Nanobody design against a Sel1 repeat family protein

The target is a Sel1 repeat family protein from an unclassified Idiomarina, possibly just one domain of it.

Target sequence: MSRNDINQWQTDLLARVDSLIATLQQQPALTVESVDDKRPDQRPSVAKRAKYHYVKAAECYQDTPFRAAKHFRRAAMLGHSKSMRFLGQMYQTGEHLPQSDFHAFAWILLASKAGDSQASDMLDALKQRLTTVLIIAAARLAAERFEQMCDID

Starting nanobody, numbered sequentially along the chain: QVQLVESGGGLVQAGGSLRLSCAASGRTSGIFLMAWFRQAPGKEREFVAAVIGDDPTRYADSVKGRFTISRDNAKNTVFLQMNSLKPEDTAVYYCAAGTIGSRVERKEDLDYWGQGTQVTVSS

All the structures and outcomes described here come from computational prediction, and none is an experimental measurement.

1. Does Arg103Phe, in the binder's CDR3, make the association with the target less stable? No, predicted stability is about the same. An aromatic ring replaces a positive charge, but neither version settles into a reliable position on the target, so there are no contacts to compare. The starting design remains the running best.

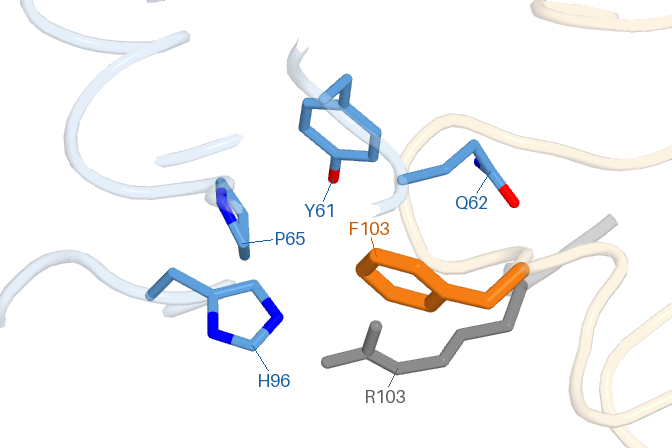
Arg103Phe with target Tyr61, Gln62, Pro65 and His96; in the close-ups, the old side chain is gray, the new one orange and the target's residues blue. Here and below, any dashes link polar atoms that lie close in one sampled model; the text counts only contacts that most of the models share.

2. What does Ile52Pro, in CDR2, do to binding? It is predicted to impair it. Proline restricts the backbone and removes its amide hydrogen, which could disturb the start of the loop. That is only a guess, since the binder's placement is uncertain both before and after. Ile52 stays.

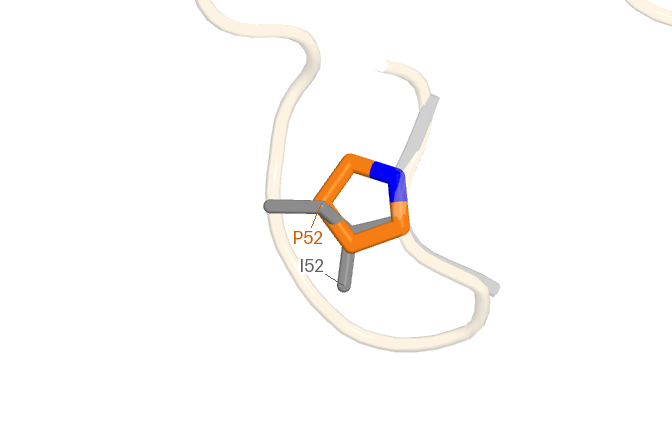
Ile52Pro, with the old binder laid onto the new pose and no target residue near enough to draw.

3. If we introduce Arg27His in CDR1, should we expect the binder to improve? No, expect no meaningful change. Histidine is shorter than arginine and mostly uncharged, but the model cannot place either version with confidence, so we learn little about this position. The mutation is set aside.

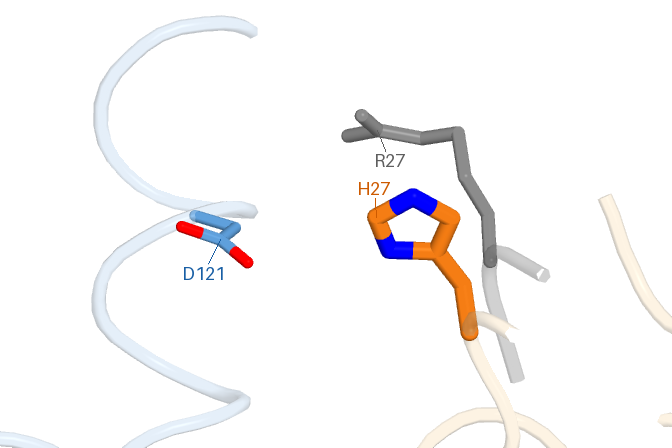
Arg27His with target Asp121.

4. What does Gly53Ala, in CDR2, do to the interaction with the target? Nothing notable, according to the prediction. The mutation adds a methyl group and limits backbone freedom. With the binding mode still unresolved, we cannot tell whether an interface would have room for that methyl. Gly53 stays.

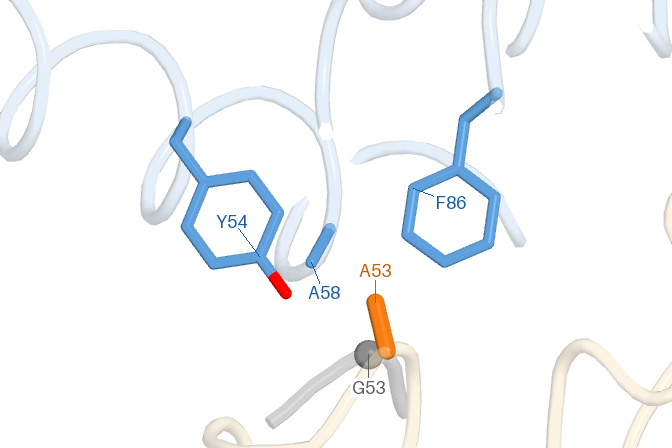
Gly53Ala with target Tyr54, Ala58 and Phe86.

5. Does Pro56Ser, in CDR2, make the association less stable? No, it is predicted to become more stable. The binder now takes up a well-defined position, with Ser56 resting against Ala58 and Glu59 on a target helix. Removing the proline ring may free the loop to fit along that helix, though there is no dependable earlier pose for comparison. This design becomes the running best.

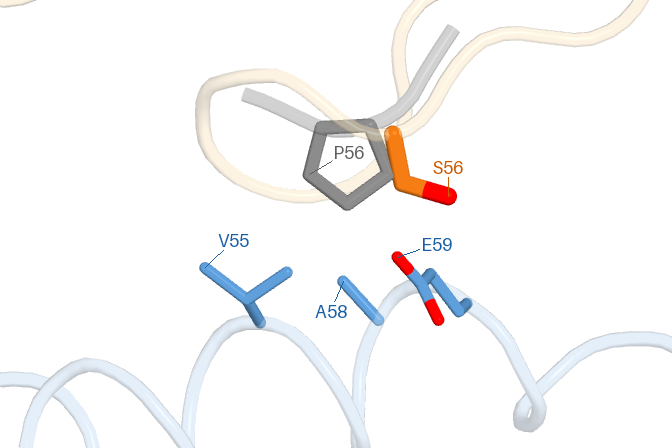
Pro56Ser with target Val55, Ala58 and Glu59.

6. How does Asp54Gly, also in CDR2, affect binding? It impairs predicted binding. In the running best, Asp54 lies against target Tyr54 and forms a salt bridge with target Lys82. Glycine has no side chain to do either job, and the binder's placement becomes uncertain again. The charge pair probably helps anchor the loop, although glycine's extra flexibility may also hurt. Asp54 is retained.

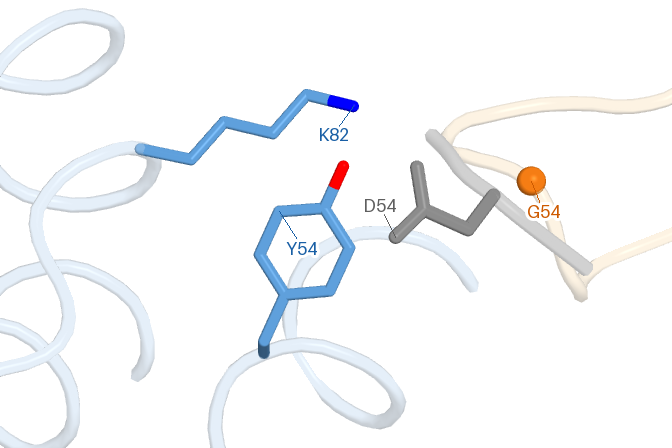
Asp54Gly with target Tyr54 and Lys82.

7. Should we expect Ser56Phe, in CDR2, to improve the binder? No, expect much the same result. The large ring touches target Ala58 and Glu59, just as serine does, and finds no new partner. Since two such different side chains fare alike, the gain in round 5 probably owes more to losing proline than to gaining serine. The running best keeps Ser56.

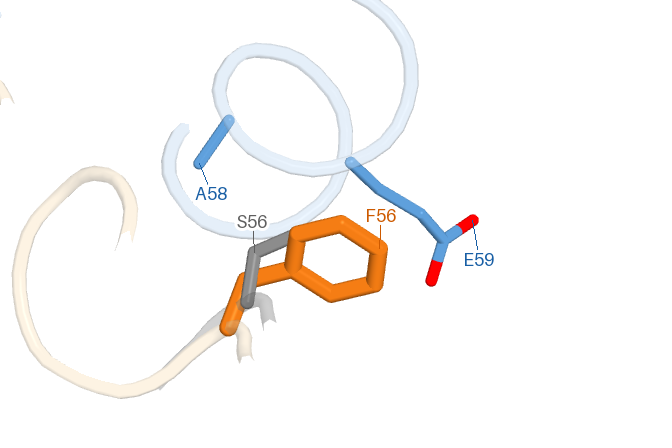
Ser56Phe with target Ala58 and Glu59.

8. What does Ile100Thr, in CDR3, do to the interaction? It tightens it greatly in the prediction. Ile100 sits among target Tyr61, Phe72, Phe86, Gln89 and Met90, with a backbone hydrogen bond to Tyr61. Threonine keeps all of this except the Phe72 contact, and it hydrogen-bonds to Gln89 through both its side chain and its backbone. Elsewhere in the binder, the Gly30 backbone gains a hydrogen bond to Gln89, and Thr99 settles against the same glutamine. Threonine is branched like isoleucine but carries a hydroxyl, which seems to suit a hydrophobic patch with a polar edge. The mutation joins Pro56Ser in the running best.

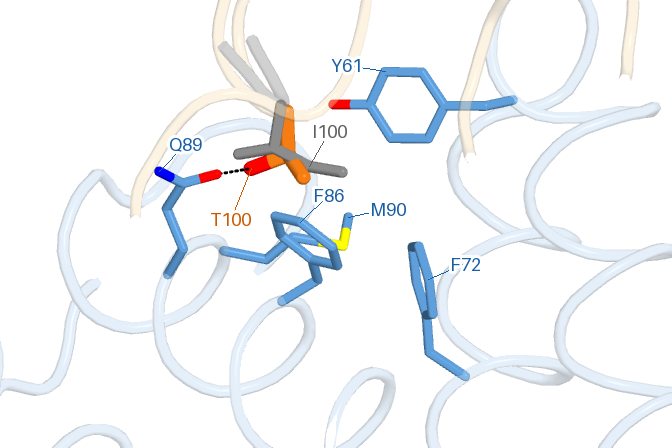
Ile100Thr with target Tyr61, Phe72, Phe86, Gln89 and Met90.

9. Does Gly53Asn, in CDR2, make the association less stable? Yes, it is predicted to become much less stable. Gly53 only grazes target Tyr54 and Ala58, yet with asparagine there the binder loses its defined position. The loop may run too close to the helix to admit this side chain, or it may need a backbone shape that favors glycine. Alanine's neutral result in round 4 tests neither idea, because that binder had no settled pose to lose. Gly53 stays.

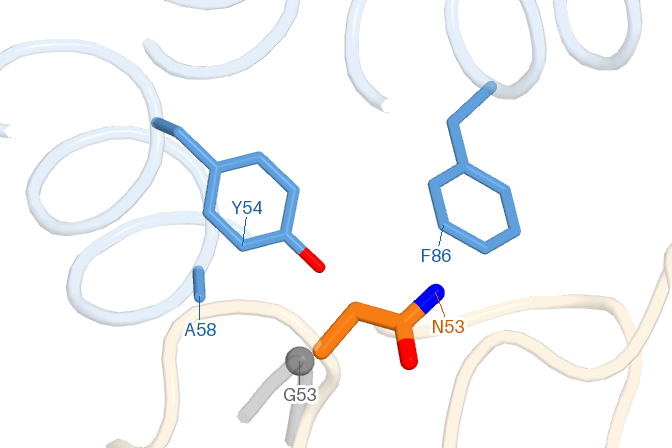
Gly53Asn, laid onto the earlier design's pose, with target Tyr54, Ala58 and Phe86.

10. What does Gly53Arg do to binding? It severely impairs predicted binding. Glycine's light touch on target Tyr54 and Ala58 again gives way to a complex that cannot be modelled reliably. Arginine's positive charge may be unwelcome near target Lys82 and Arg85, but neutral asparagine fares poorly too, so crowding or backbone strain is the likelier shared cause. The running best is unchanged.

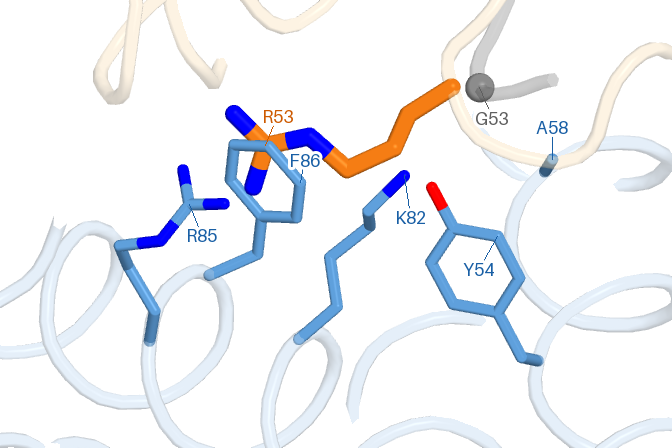
Gly53Arg, laid onto the earlier design's pose, with target Tyr54, Ala58, Lys82, Arg85 and Phe86.

11. If we introduce Thr100Phe in CDR3, should we expect an improvement? No, expect a steep decline. The ring still touches target Tyr61 and Met90 and reaches Ala68, Phe72 and His96, but threonine's hydrogen bonds to Tyr61 and Gln89 disappear, along with its packing on Phe86 and Gln89. The rest of the binder shifts as well. Leu33 and Ile52 meet target Tyr61, and the Ser29 backbone bonds to target Gln118. Meanwhile, Ile52 leaves target Gln62, Ser56 leaves target Ala58, and Asp54 loses a hydrogen bond to target Tyr54. With isoleucine also trailing threonine, this site appears to value compact size and a bond to Gln89 over hydrophobic bulk. Thr100 stays.

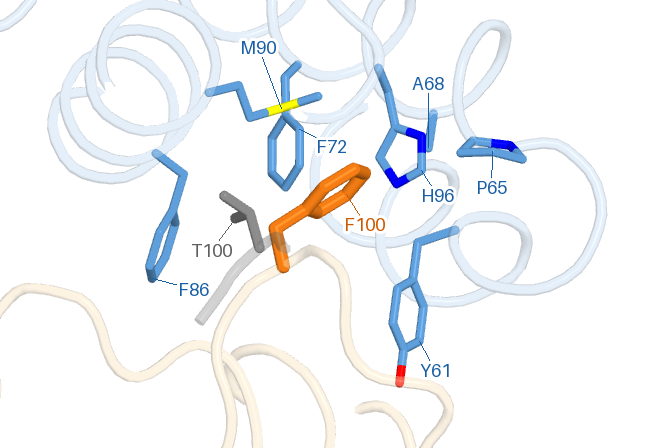
Thr100Phe with target Tyr61, Ala68, Phe72, Phe86, Met90 and His96.

12. What does Asp55Glu, in CDR2, do to the interaction? It tightens the modelled interaction. Asp55 makes no consistent contact with the target, whereas Glu55 forms a salt bridge with target Lys51 and lies against target Val55. The charge is the same, so the likely benefit is reach: an extra methylene brings the carboxylate to the lysine and offers some nonpolar surface to the valine. The mutation is added to the running best.

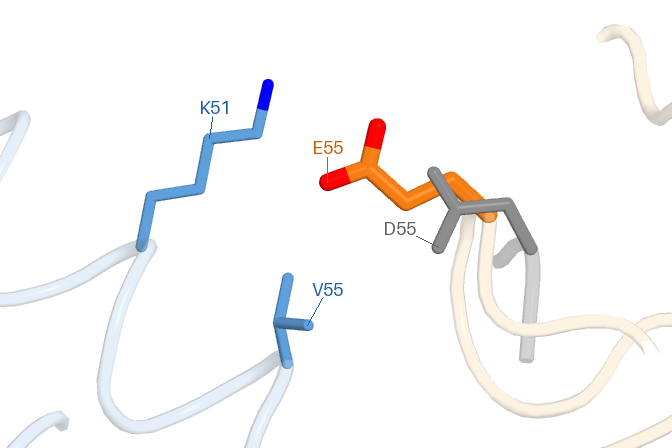
Asp55Glu with target Lys51 and Val55.

13. Does Arg103Phe, made now in CDR3 of the running best, make the association less stable? Yes, predicted stability falls. Arg103 only brushes target Tyr61, Gln62 and Asp63, while phenylalanine packs against Gln62 and His96. These contacts do not explain the decline, though losing a positive charge near Asp63 could contribute. The same mutation is neutral in round 1, which shows that an outcome depends on the design it is tested in. Arg103 stays.

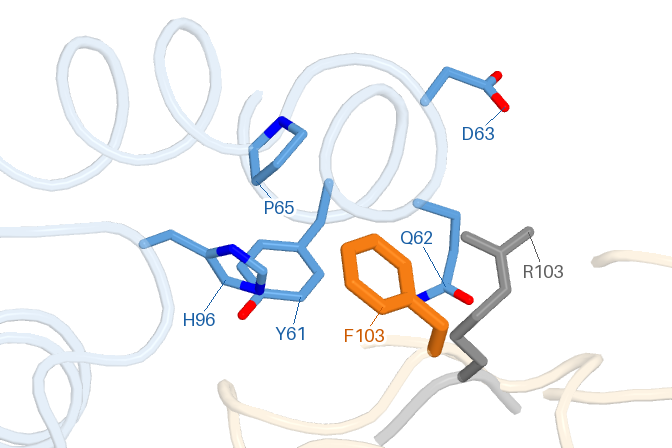
Arg103Phe with target Tyr61, Gln62, Asp63, Pro65 and His96.

14. What does Arg27His, in CDR1, do to binding in this design? It is predicted to impair it. Arg27 makes only glancing contact with target Asp121, and histidine forms a hydrogen bond to that residue, so the contacts alone do not account for the result. Arginine's longer-range attraction to the aspartate may be worth more than the new bond. Arg27 is retained.

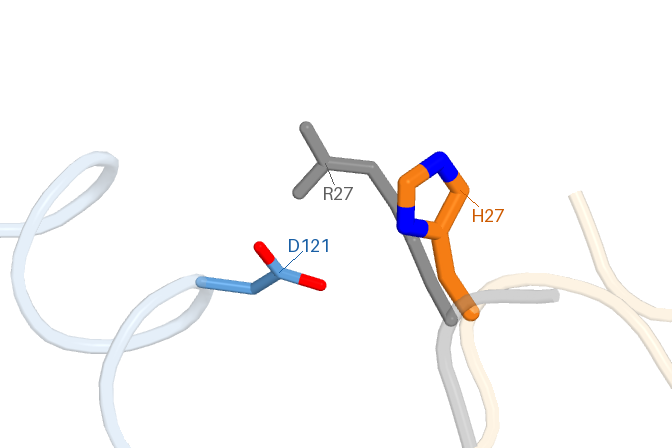
Arg27His with target Asp121.

15. Should we expect Phe32Ser, in CDR1, to improve the binder? No, expect a large decline. Phe32 nestles against target Ala58, Tyr61, Phe72 and Phe86, a largely aromatic surface well matched to its ring. Small, polar serine cannot cover that surface, and the model no longer places the binder with confidence. This suggests that Phe32 is a central hydrophobic anchor, and it stays.

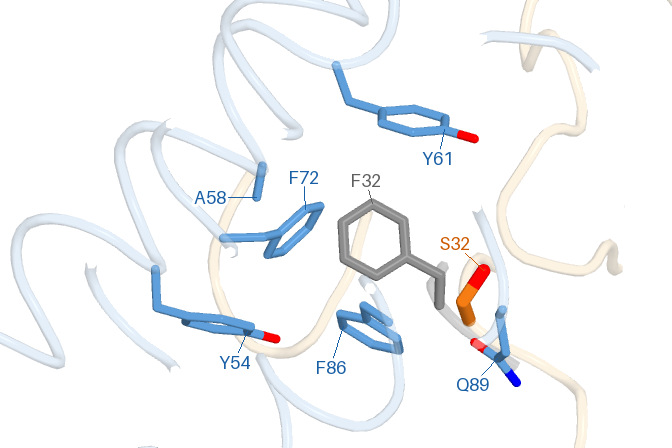
Phe32Ser with target Tyr54, Ala58, Tyr61, Phe72, Phe86 and Gln89.

The best design overall is the one from round 12, carrying Asp55Glu, Pro56Ser and Ile100Thr. It is predicted to bind far better than the starting nanobody, and its interface is modelled with confidence.

Final sequence: QVQLVESGGGLVQAGGSLRLSCAASGRTSGIFLMAWFRQAPGKEREFVAAVIGDESTRYADSVKGRFTISRDNAKNTVFLQMNSLKPEDTAVYYCAAGTTGSRVERKEDLDYWGQGTQVTVSS

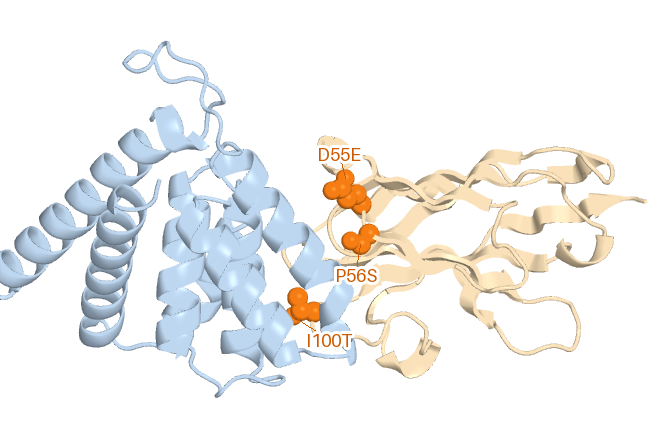
The whole final complex, with the target pale blue, the binder pale orange and the side chains that differ from the start as orange spheres.

What does this target want from a binder? The predictions favor covering the hydrophobic patch formed by target Ala58, Tyr61, Phe72, Phe86 and Met90. An aromatic ring at binder position 32 suits it, with Leu33 and Ile52 packing nearby. Position 100 does best with a small side chain that can both pack and hydrogen-bond: in the final model, Thr100 touches target Phe72, Phe86 and Met90 and bonds to Gln89.

Around that patch, the predictions favor acidic CDR2 residues long enough to reach the target's lysines, with Asp54 meeting Lys82 and Glu55 meeting Lys51. Further hydrogen bonds, not tested by mutation, line the rim. Binder Thr28, Ser29 and Gly30 engage target Arg85, Gln89 and Gln118, while binder Arg58, Ser102 and Val104 engage target Glu59, Tyr61 and Gln62.

The predictions also favor keeping binder Gly53, Arg27 and Arg103, light as their contacts are, and they accept either serine or phenylalanine at position 56. They argue against proline at 52 or 56, asparagine or arginine at 53, a bulky ring at 100, and stripping away the ring at 32 or the acid at 54.